Engineer: A tyrosine on a strand, with acidic residues close by, marks this site on a STAS/SEC14 domain-containing protein from Bacteroidota. The target sequence is: MDRYKILWKNEHIGRLTKIIPDMSYLEGTWEPNSTDLAQKFTDLISNFDTKSVMLNPIKGIRAILEDQNSYQTHISVISLGVNNELLVKKIIEESAIEWLLKNVPEE

The starting nanobody is: QVQLQESGGGLVQAGGSLRLSCAVSGITFIGFDFYWYRQAPGKQRELVAIIDSFGGKKYADSAKGRFTISRDNTKNTVYLQMDNLKPEDTAVYYCNARQPRQSYWGQGTQVTVSS

Modelled complex:
Amino acid sequence: MDRYKILWKNEHIGRLTKIIPDMSYLEGTWEPNSTDLAQKFTDLISNFDTKSVMLNPIKGIRAILEDQNSYQTHISVISLGVNNELLVKKIIEESAIEWLLKNVPEE
Amino acid sequence: QVQLQESGGGLVQAGGSLRLSCAVSGITFIGFDFYWYRQAPGKQRELVAIIDSFGGKKYADSAKGRFTISRDNTKNTVYLQMDNLKPEDTAVYYCNARQPRQSYWGQGTQVTVSS
Repeated sequence: MDRYKILWKNEHIGRLTKIIPDMSYLEGTWEPNSTDLAQKFTDLISNFDTKSVMLNPIKGIRAILEDQNSYQTHISVISLGVNNELLVKKIIEESAIEWLLKNVPEE
Repeated sequence: QVQLQESGGGLVQAGGSLRLSCAVSGITFIGFDFYWYRQAPGKQRELVAIIDSFGGKKYADSAKGRFTISRDNTKNTVYLQMDNLKPEDTAVYYCNARQPRQSYWGQGTQVTVSS
């Protein structure tokens, strides 16, 4: 049974279940928590320009994926489909984390 | 039409250096992860290095400290700098571009390291 927690803005906002991995990408069923922050995240990704983010994954929402062993990976959240399928891309960490801290603009 | 064209292989003496290039067309380069693989005769193809669309890098143990992967998003080109080459690095080197449900391979370039 594979499941992951999603953390955003330092809070646990939901889980991914029914995981389908593909190299650095993961698809899973999005199960949001009932908090206001989780709803804000879900609304944000639901209104996403998915085509633009697929062409340039750096435009996705930055979050943290936490596995069952509490290992954390930085991710870019790419899309949320009509069947509650969340697509995320794992970021290869050392140089990408440093790059993200320096280069992702705040809106 | 997607094309990945490797170049820069050849014959080199042990301890020498080579720089492989993979020129890419027909895809939106910045959205892809790129992989270098190699395959020696009689062996399974093995991963050498990865560079993701964010510029993050990962290396096989056999390549760490000797090889450097990089990408130039303005030239749509991926590189593998190979230093301190050893005879066991002899193989065909392949460039691979990946996104979900998309995988494209180059034809490979031969690297031969003489003792």

How do they meet?

Analyst: Every structure and binding outcome here is a model's prediction, not a measurement. Numbering runs sequentially along each chain, without an antibody scheme. The tyrosine is target Y25, which binder P100 in CDR3 rests against, while binder R101 pairs with target E27. In CDR2, F54 lies among target P57, I58, K89, I91 and L100. CDR1's D33 also reaches target K89.

Engineer: If we change the binder's S to F at position 53 and G to Q at position 55, do we lose affinity?

Analyst: Yes, predicted affinity falls. Both original CDR2 residues only graze the target, and the variant has no reliable pose. Larger side chains may crowd the loop, but the contacts cannot show that. The start remains the incumbent, our best design so far.

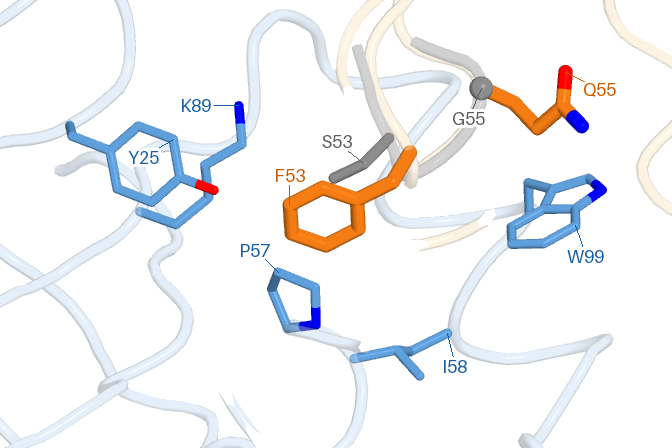
S to F at position 53 and G to Q at position 55 near target P57, I58 and K89, with old side chains gray, new ones orange and target residues blue. Dashes in these pictures mark polar contacts in a single prediction; the text counts only contacts that most of the models share.

Engineer: Does binding survive Q to K at position 99 and P to Y at position 100 intact?

Analyst: Yes, and predicted binding improves greatly. K99 keeps the hydrogen bond to target M54's backbone. Proline touched target Y25 and M54; tyrosine adds D22 and L87 and hydrogen bonds to E27. A ring with a polar tip seems suited to this partly greasy, partly acidic patch, though neither replacement is tested alone. Binder F54 loses target L100 and binder K58 loosens from target I92, but both replacements carry forward.

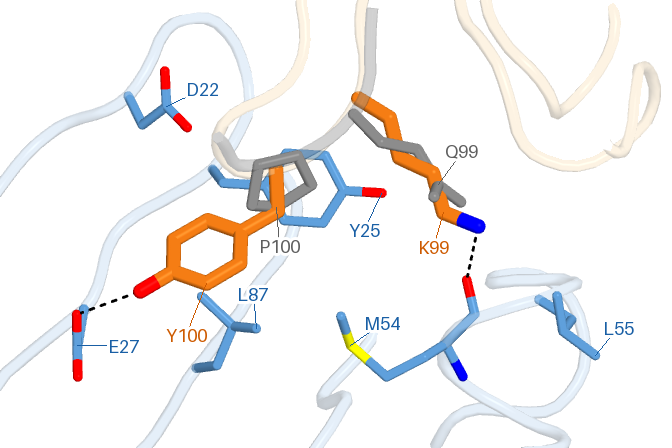
P to Y at position 100 and Q to K at position 99, with target D22, Y25, E27, M54 and L87.

Engineer: After D to Y at position 33 and F to T at position 54, how well does this binder bind?

Analyst: Probably far less well than the incumbent. D33 hydrogen bonded to target S24 and formed a salt bridge with K89, while F54 filled a largely hydrophobic patch. The variant cannot be placed with confidence, plausibly because charge and ring disappear together.

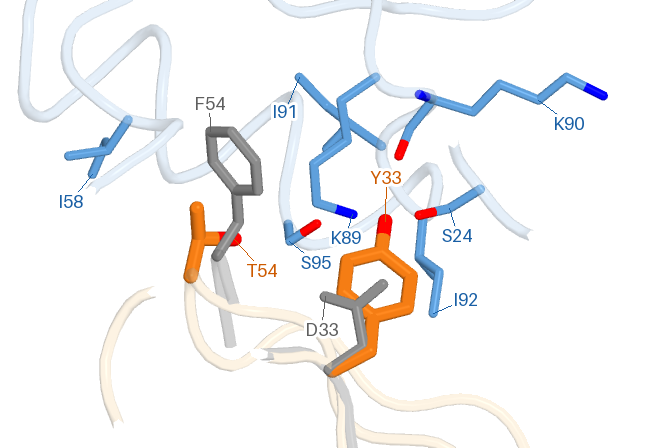
F to T at position 54 and D to Y at position 33, laid onto the earlier pose near target S24, I58, K89 and I91.

Engineer: Explain how D to L at position 52 and F to N at position 54 change binding.

Analyst: They severely erode predicted binding, leaving no dependable pose. D52 hydrogen bonded to target S95 and the backbone of I92, which leucine's side chain cannot do. Small, polar asparagine is also a doubtful substitute for the ring at 54.

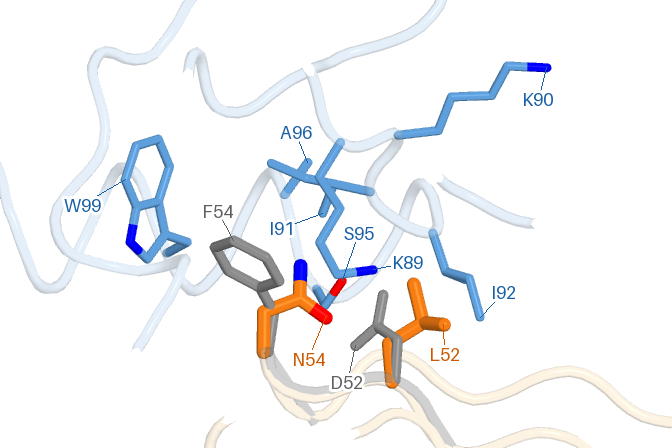
F to N at position 54 and D to L at position 52, laid onto the earlier pose near target K89, I91, I92 and S95.

Engineer: Do Y to V at position 35 and K to T at position 57 do anything to binding?

Analyst: Yes, they strengthen it in the prediction. Y35 leaned on target M23, whereas valine has no steady partner. T57 brushes target I92, as lysine did, and also E93. These contacts don't explain the gain, but both replacements join the incumbent.

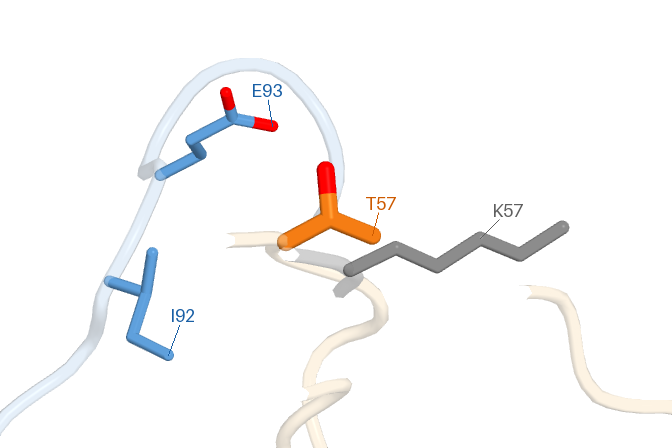
K to T at position 57, beside target I92 and E93.

Engineer: If we make F to L at position 54 and R to K at position 98, do we lose affinity?

Analyst: Yes, modelled affinity drops sharply, and the pose becomes uncertain. R98 lay against target M23, and F54 spanned target P57, I58, S76, K89, I91 and I97. Leucine is hydrophobic too, but may lack the necessary breadth.

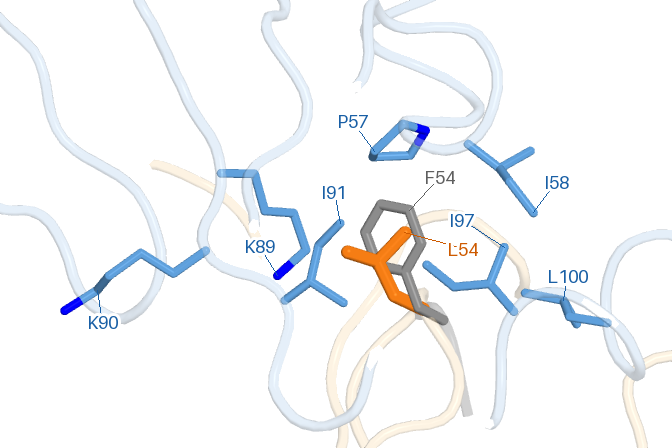
F to L at position 54, laid onto the earlier pose among target P57, I58, K89, I91 and I97.

Engineer: Does binding survive T to I at position 28, S to D at position 53, Y to F at position 100 and R to L at position 101?

Analyst: No, predicted binding weakens greatly, with no trustworthy pose. T28 touched target L55, and S53 made only glancing contact. Removing Y100's hydroxyl and R101's charge takes away both polar links to target E27, a plausible cause that this round cannot isolate.

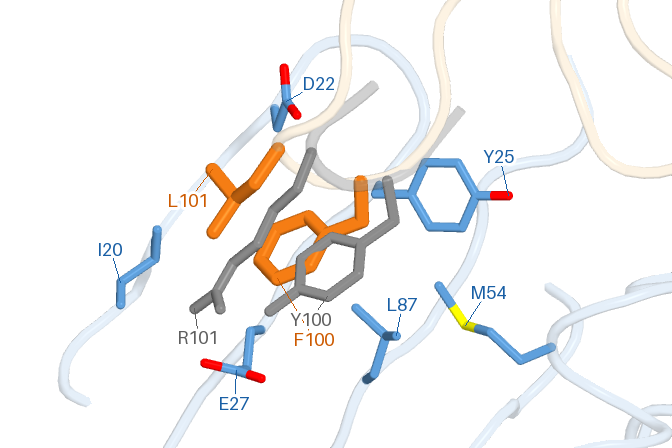
Y to F at position 100 and R to L at position 101, near target D22, Y25 and E27.

Engineer: After T to K at position 57 and Y to P at position 100, how well does it bind?

Analyst: Probably much less well. Both restore starting residues, and the model finds no convincing placement. T57 only skimmed the target, so I suspect the loss of tyrosine's packing and its bond to target E27.

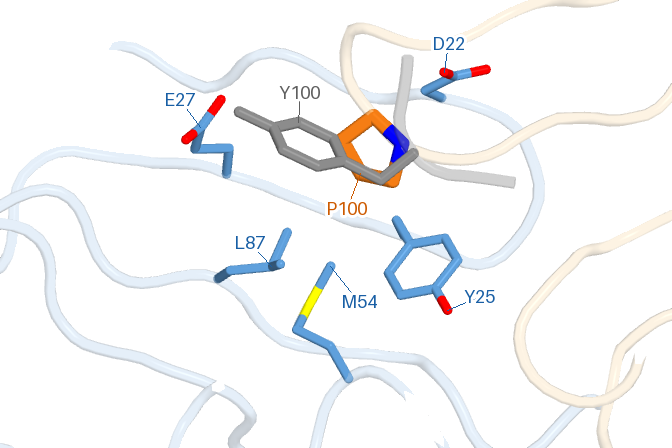
Y to P at position 100, with target D22, Y25, E27, M54 and L87.

Engineer: Explain the effect of I to V at position 30, K to L at position 58, R to V at position 98 and Y to M at position 100.

Analyst: They erode predicted binding heavily. V30 still meets target N56, V98 still meets M23, and L58 makes only light contact. M100 retains target Y25, M54 and L87 but gives up D22 and E27, suggesting that covering only the greasy part is insufficient.

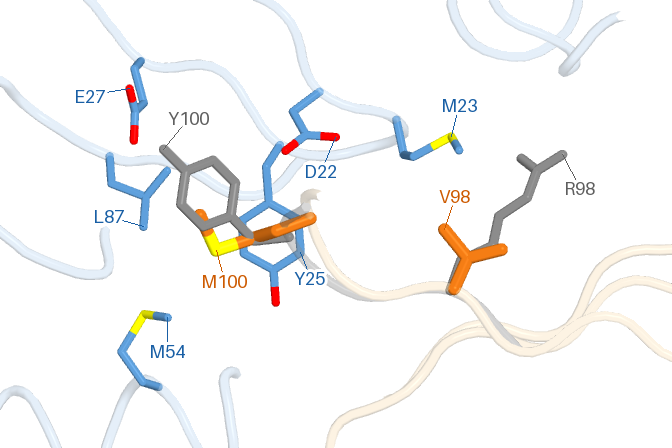
Y to M at position 100 and R to V at position 98, with the old binder laid onto the new pose near target M23, Y25 and E27.

Engineer: Do I to S at position 30, S to D at position 53, R to K at position 98 and K to L at position 99 affect binding?

Analyst: Yes, they weaken it greatly in the model. D53 gains a salt bridge to target K89, and K98 keeps M23. However, S30 hardly reaches target N56, L99 loses the bond to M54's backbone, and binder T28 leaves target L55. The new charge pair apparently cannot offset that loosening.

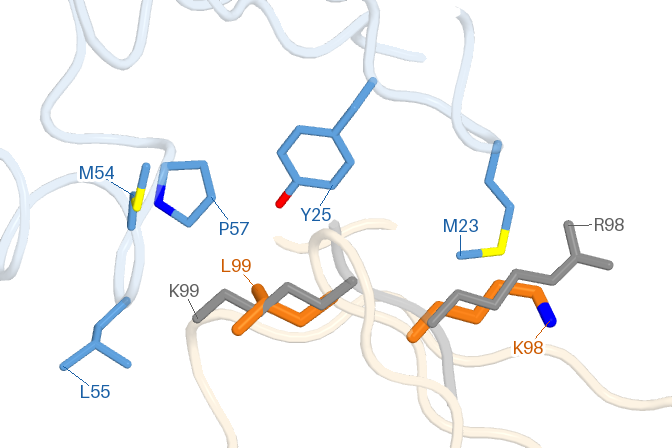
K to L at position 99 and R to K at position 98, near target M23, Y25, M54 and P57.

Engineer: If we make R to K at position 98 and R to L at position 101, do we lose affinity?

Analyst: Yes, computed affinity falls. K98 maintains contact with target M23, and L101 keeps the backbone hydrogen bond to target D22. The salt bridge to target E27 disappears, which is the likeliest explanation.

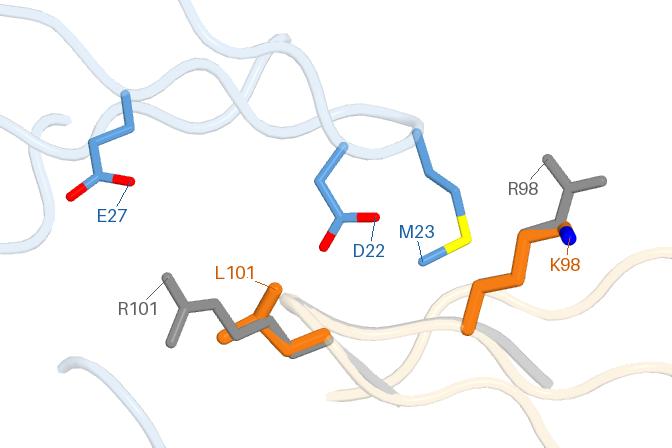
R to L at position 101 and R to K at position 98, with target D22, M23 and E27.

Engineer: Does binding survive F to L at position 54 and Y to R at position 100 intact?

Analyst: No, it is expected to weaken greatly. L54 no longer reaches target I58 or I97. R100 forms a salt bridge with target E27 but abandons M54 and L87. Matching the charge seems a poor trade for the lost hydrophobic packing.

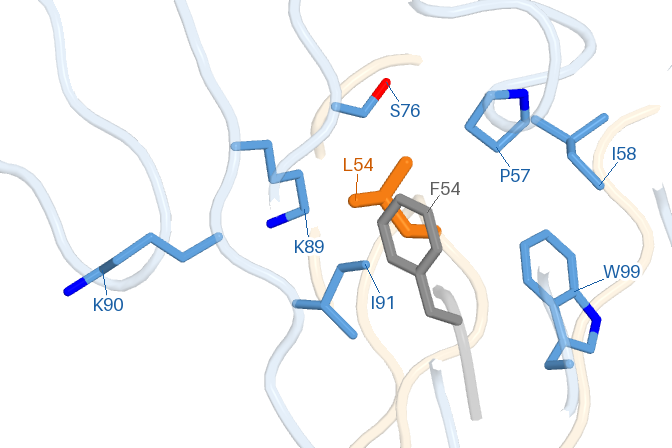
F to L at position 54, among target P57, I58, S76, K89 and I91.

Engineer: After G to D at position 31, G to S at position 56, K to F at position 99 and Y to L at position 100, how well does it bind?

Analyst: Probably far worse, and no pose is convincing. Both glycines lay at the edge of contact, where added atoms might strain the loops. K99 bonded to target M54, and leucine cannot reproduce Y100's bond to target E27. The causes cannot be separated.

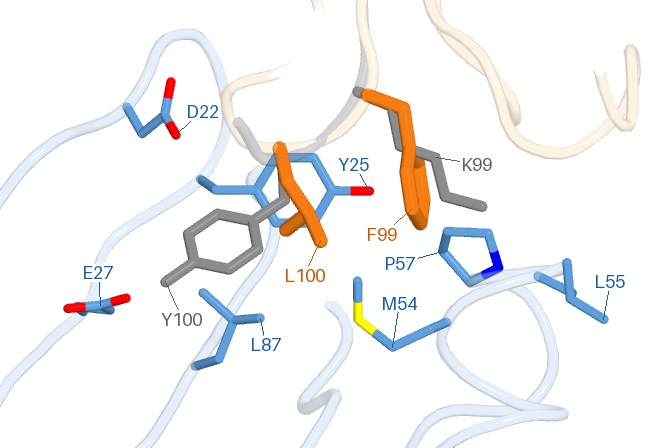
Y to L at position 100 and K to F at position 99, laid onto the earlier pose near target Y25, E27, M54 and L87.

Engineer: Explain what T to V at position 28, S to P at position 53, K to E at position 58 and R to Q at position 98 do.

Analyst: They boost predicted binding. V28 and Q98 preserve contact with target L55 and M23 respectively, and P53 settles against target I58. Where lysine just grazed target I92, E58 lies along I92, E93, E94 and I97 and hydrogen bonds to E94's backbone, perhaps suiting the start of that helix. In the framework, Y37 gains target V104 and P105, and L47 gains target L101. The replacements share the credit, and all enter the incumbent.

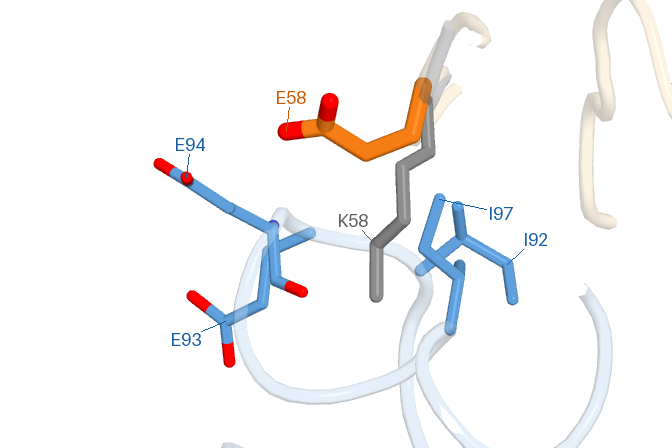
K to E at position 58, with the old binder laid onto the new pose beside target I92, E93, E94 and I97.

Engineer: Do D to V at position 52, Y to F at position 59, K to G at position 99 and Y to L at position 100 alter binding?

Analyst: Yes, the prediction is much weaker, without a credible pose. Y59 scarcely touched target I97, but D52 bonded to target I92, K99 to M54 and L55, and Y100 to E27. Disturbing CDR2 and CDR3 anchors together probably costs too much.

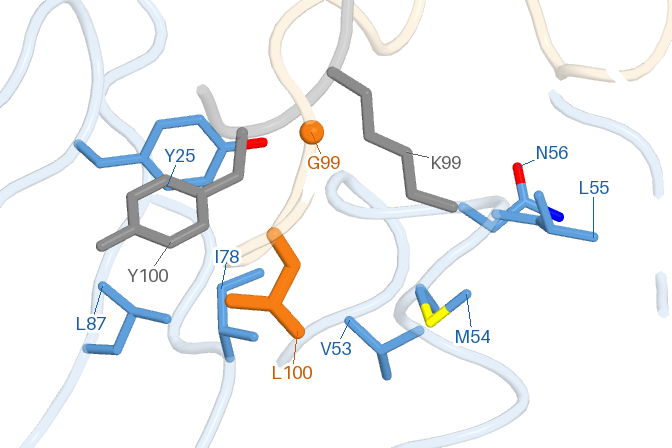
Y to L at position 100 and K to G at position 99, near target Y25, M54, L55 and L87.

Engineer: If we make P to I at position 53 and F to Y at position 54, do we lose affinity?

Analyst: Yes, predicted affinity falls steeply. I53 adds target P57 and K89, as K99 does P57, but Y54 retains only target I58 and I91. The Y37 and L47 contacts vanish too. The extra hydroxyl or bulkier neighbor may shift the binder.

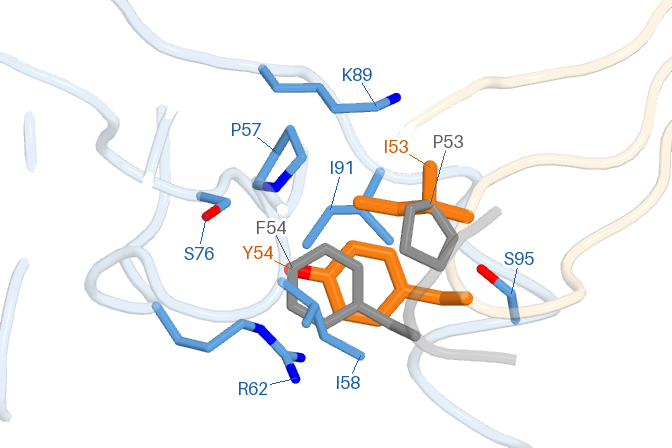
F to Y at position 54 and P to I at position 53, near target P57, I58, K89 and I91.

Engineer: Which design comes out best?

Analyst: The incumbent from round 14, which also carries rounds 2 and 5. It has a confident modelled interface and is predicted to bind far better than the start. Its sequence is: QVQLQESGGGLVQAGGSLRLSCAVSGIVFIGFDFVWYRQAPGKQRELVAIIDPFGGTEYADSAKGRFTISRDNTKNTVYLQMDNLKPEDTAVYYCNAQKYRQSYWGQGTQVTVSS

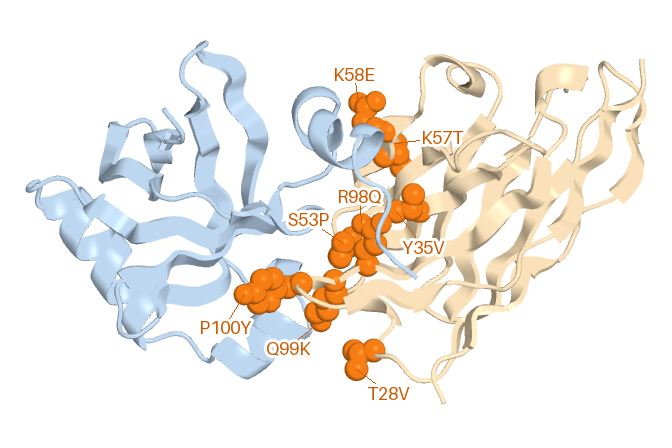
The final complex, with the target pale blue, the binder pale orange and side chains that differ from the start as orange spheres.

Engineer: What does this target want from a binder?

Analyst: The predictions favor two aromatic anchors: phenylalanine at 54 against target P57, I58 and I91, and tyrosine at 100, covering target Y25, M54 and L87 while bonding to E27. Around them, they favor acidic D33 for target K89, basic R101 for target E27, and D52, E58 and K99 for bonds to the target's backbone. Binder P53 packs beside F54, while framework Y37, R45, L47 and W105 cover the target's C-terminal end.

Every replacement came with others, so individual preferences remain inferences. On that basis, avoid swapping either anchor, even for a similar residue, removing the polar links to target E27, or putting a hydrophobic side chain at binder position 52.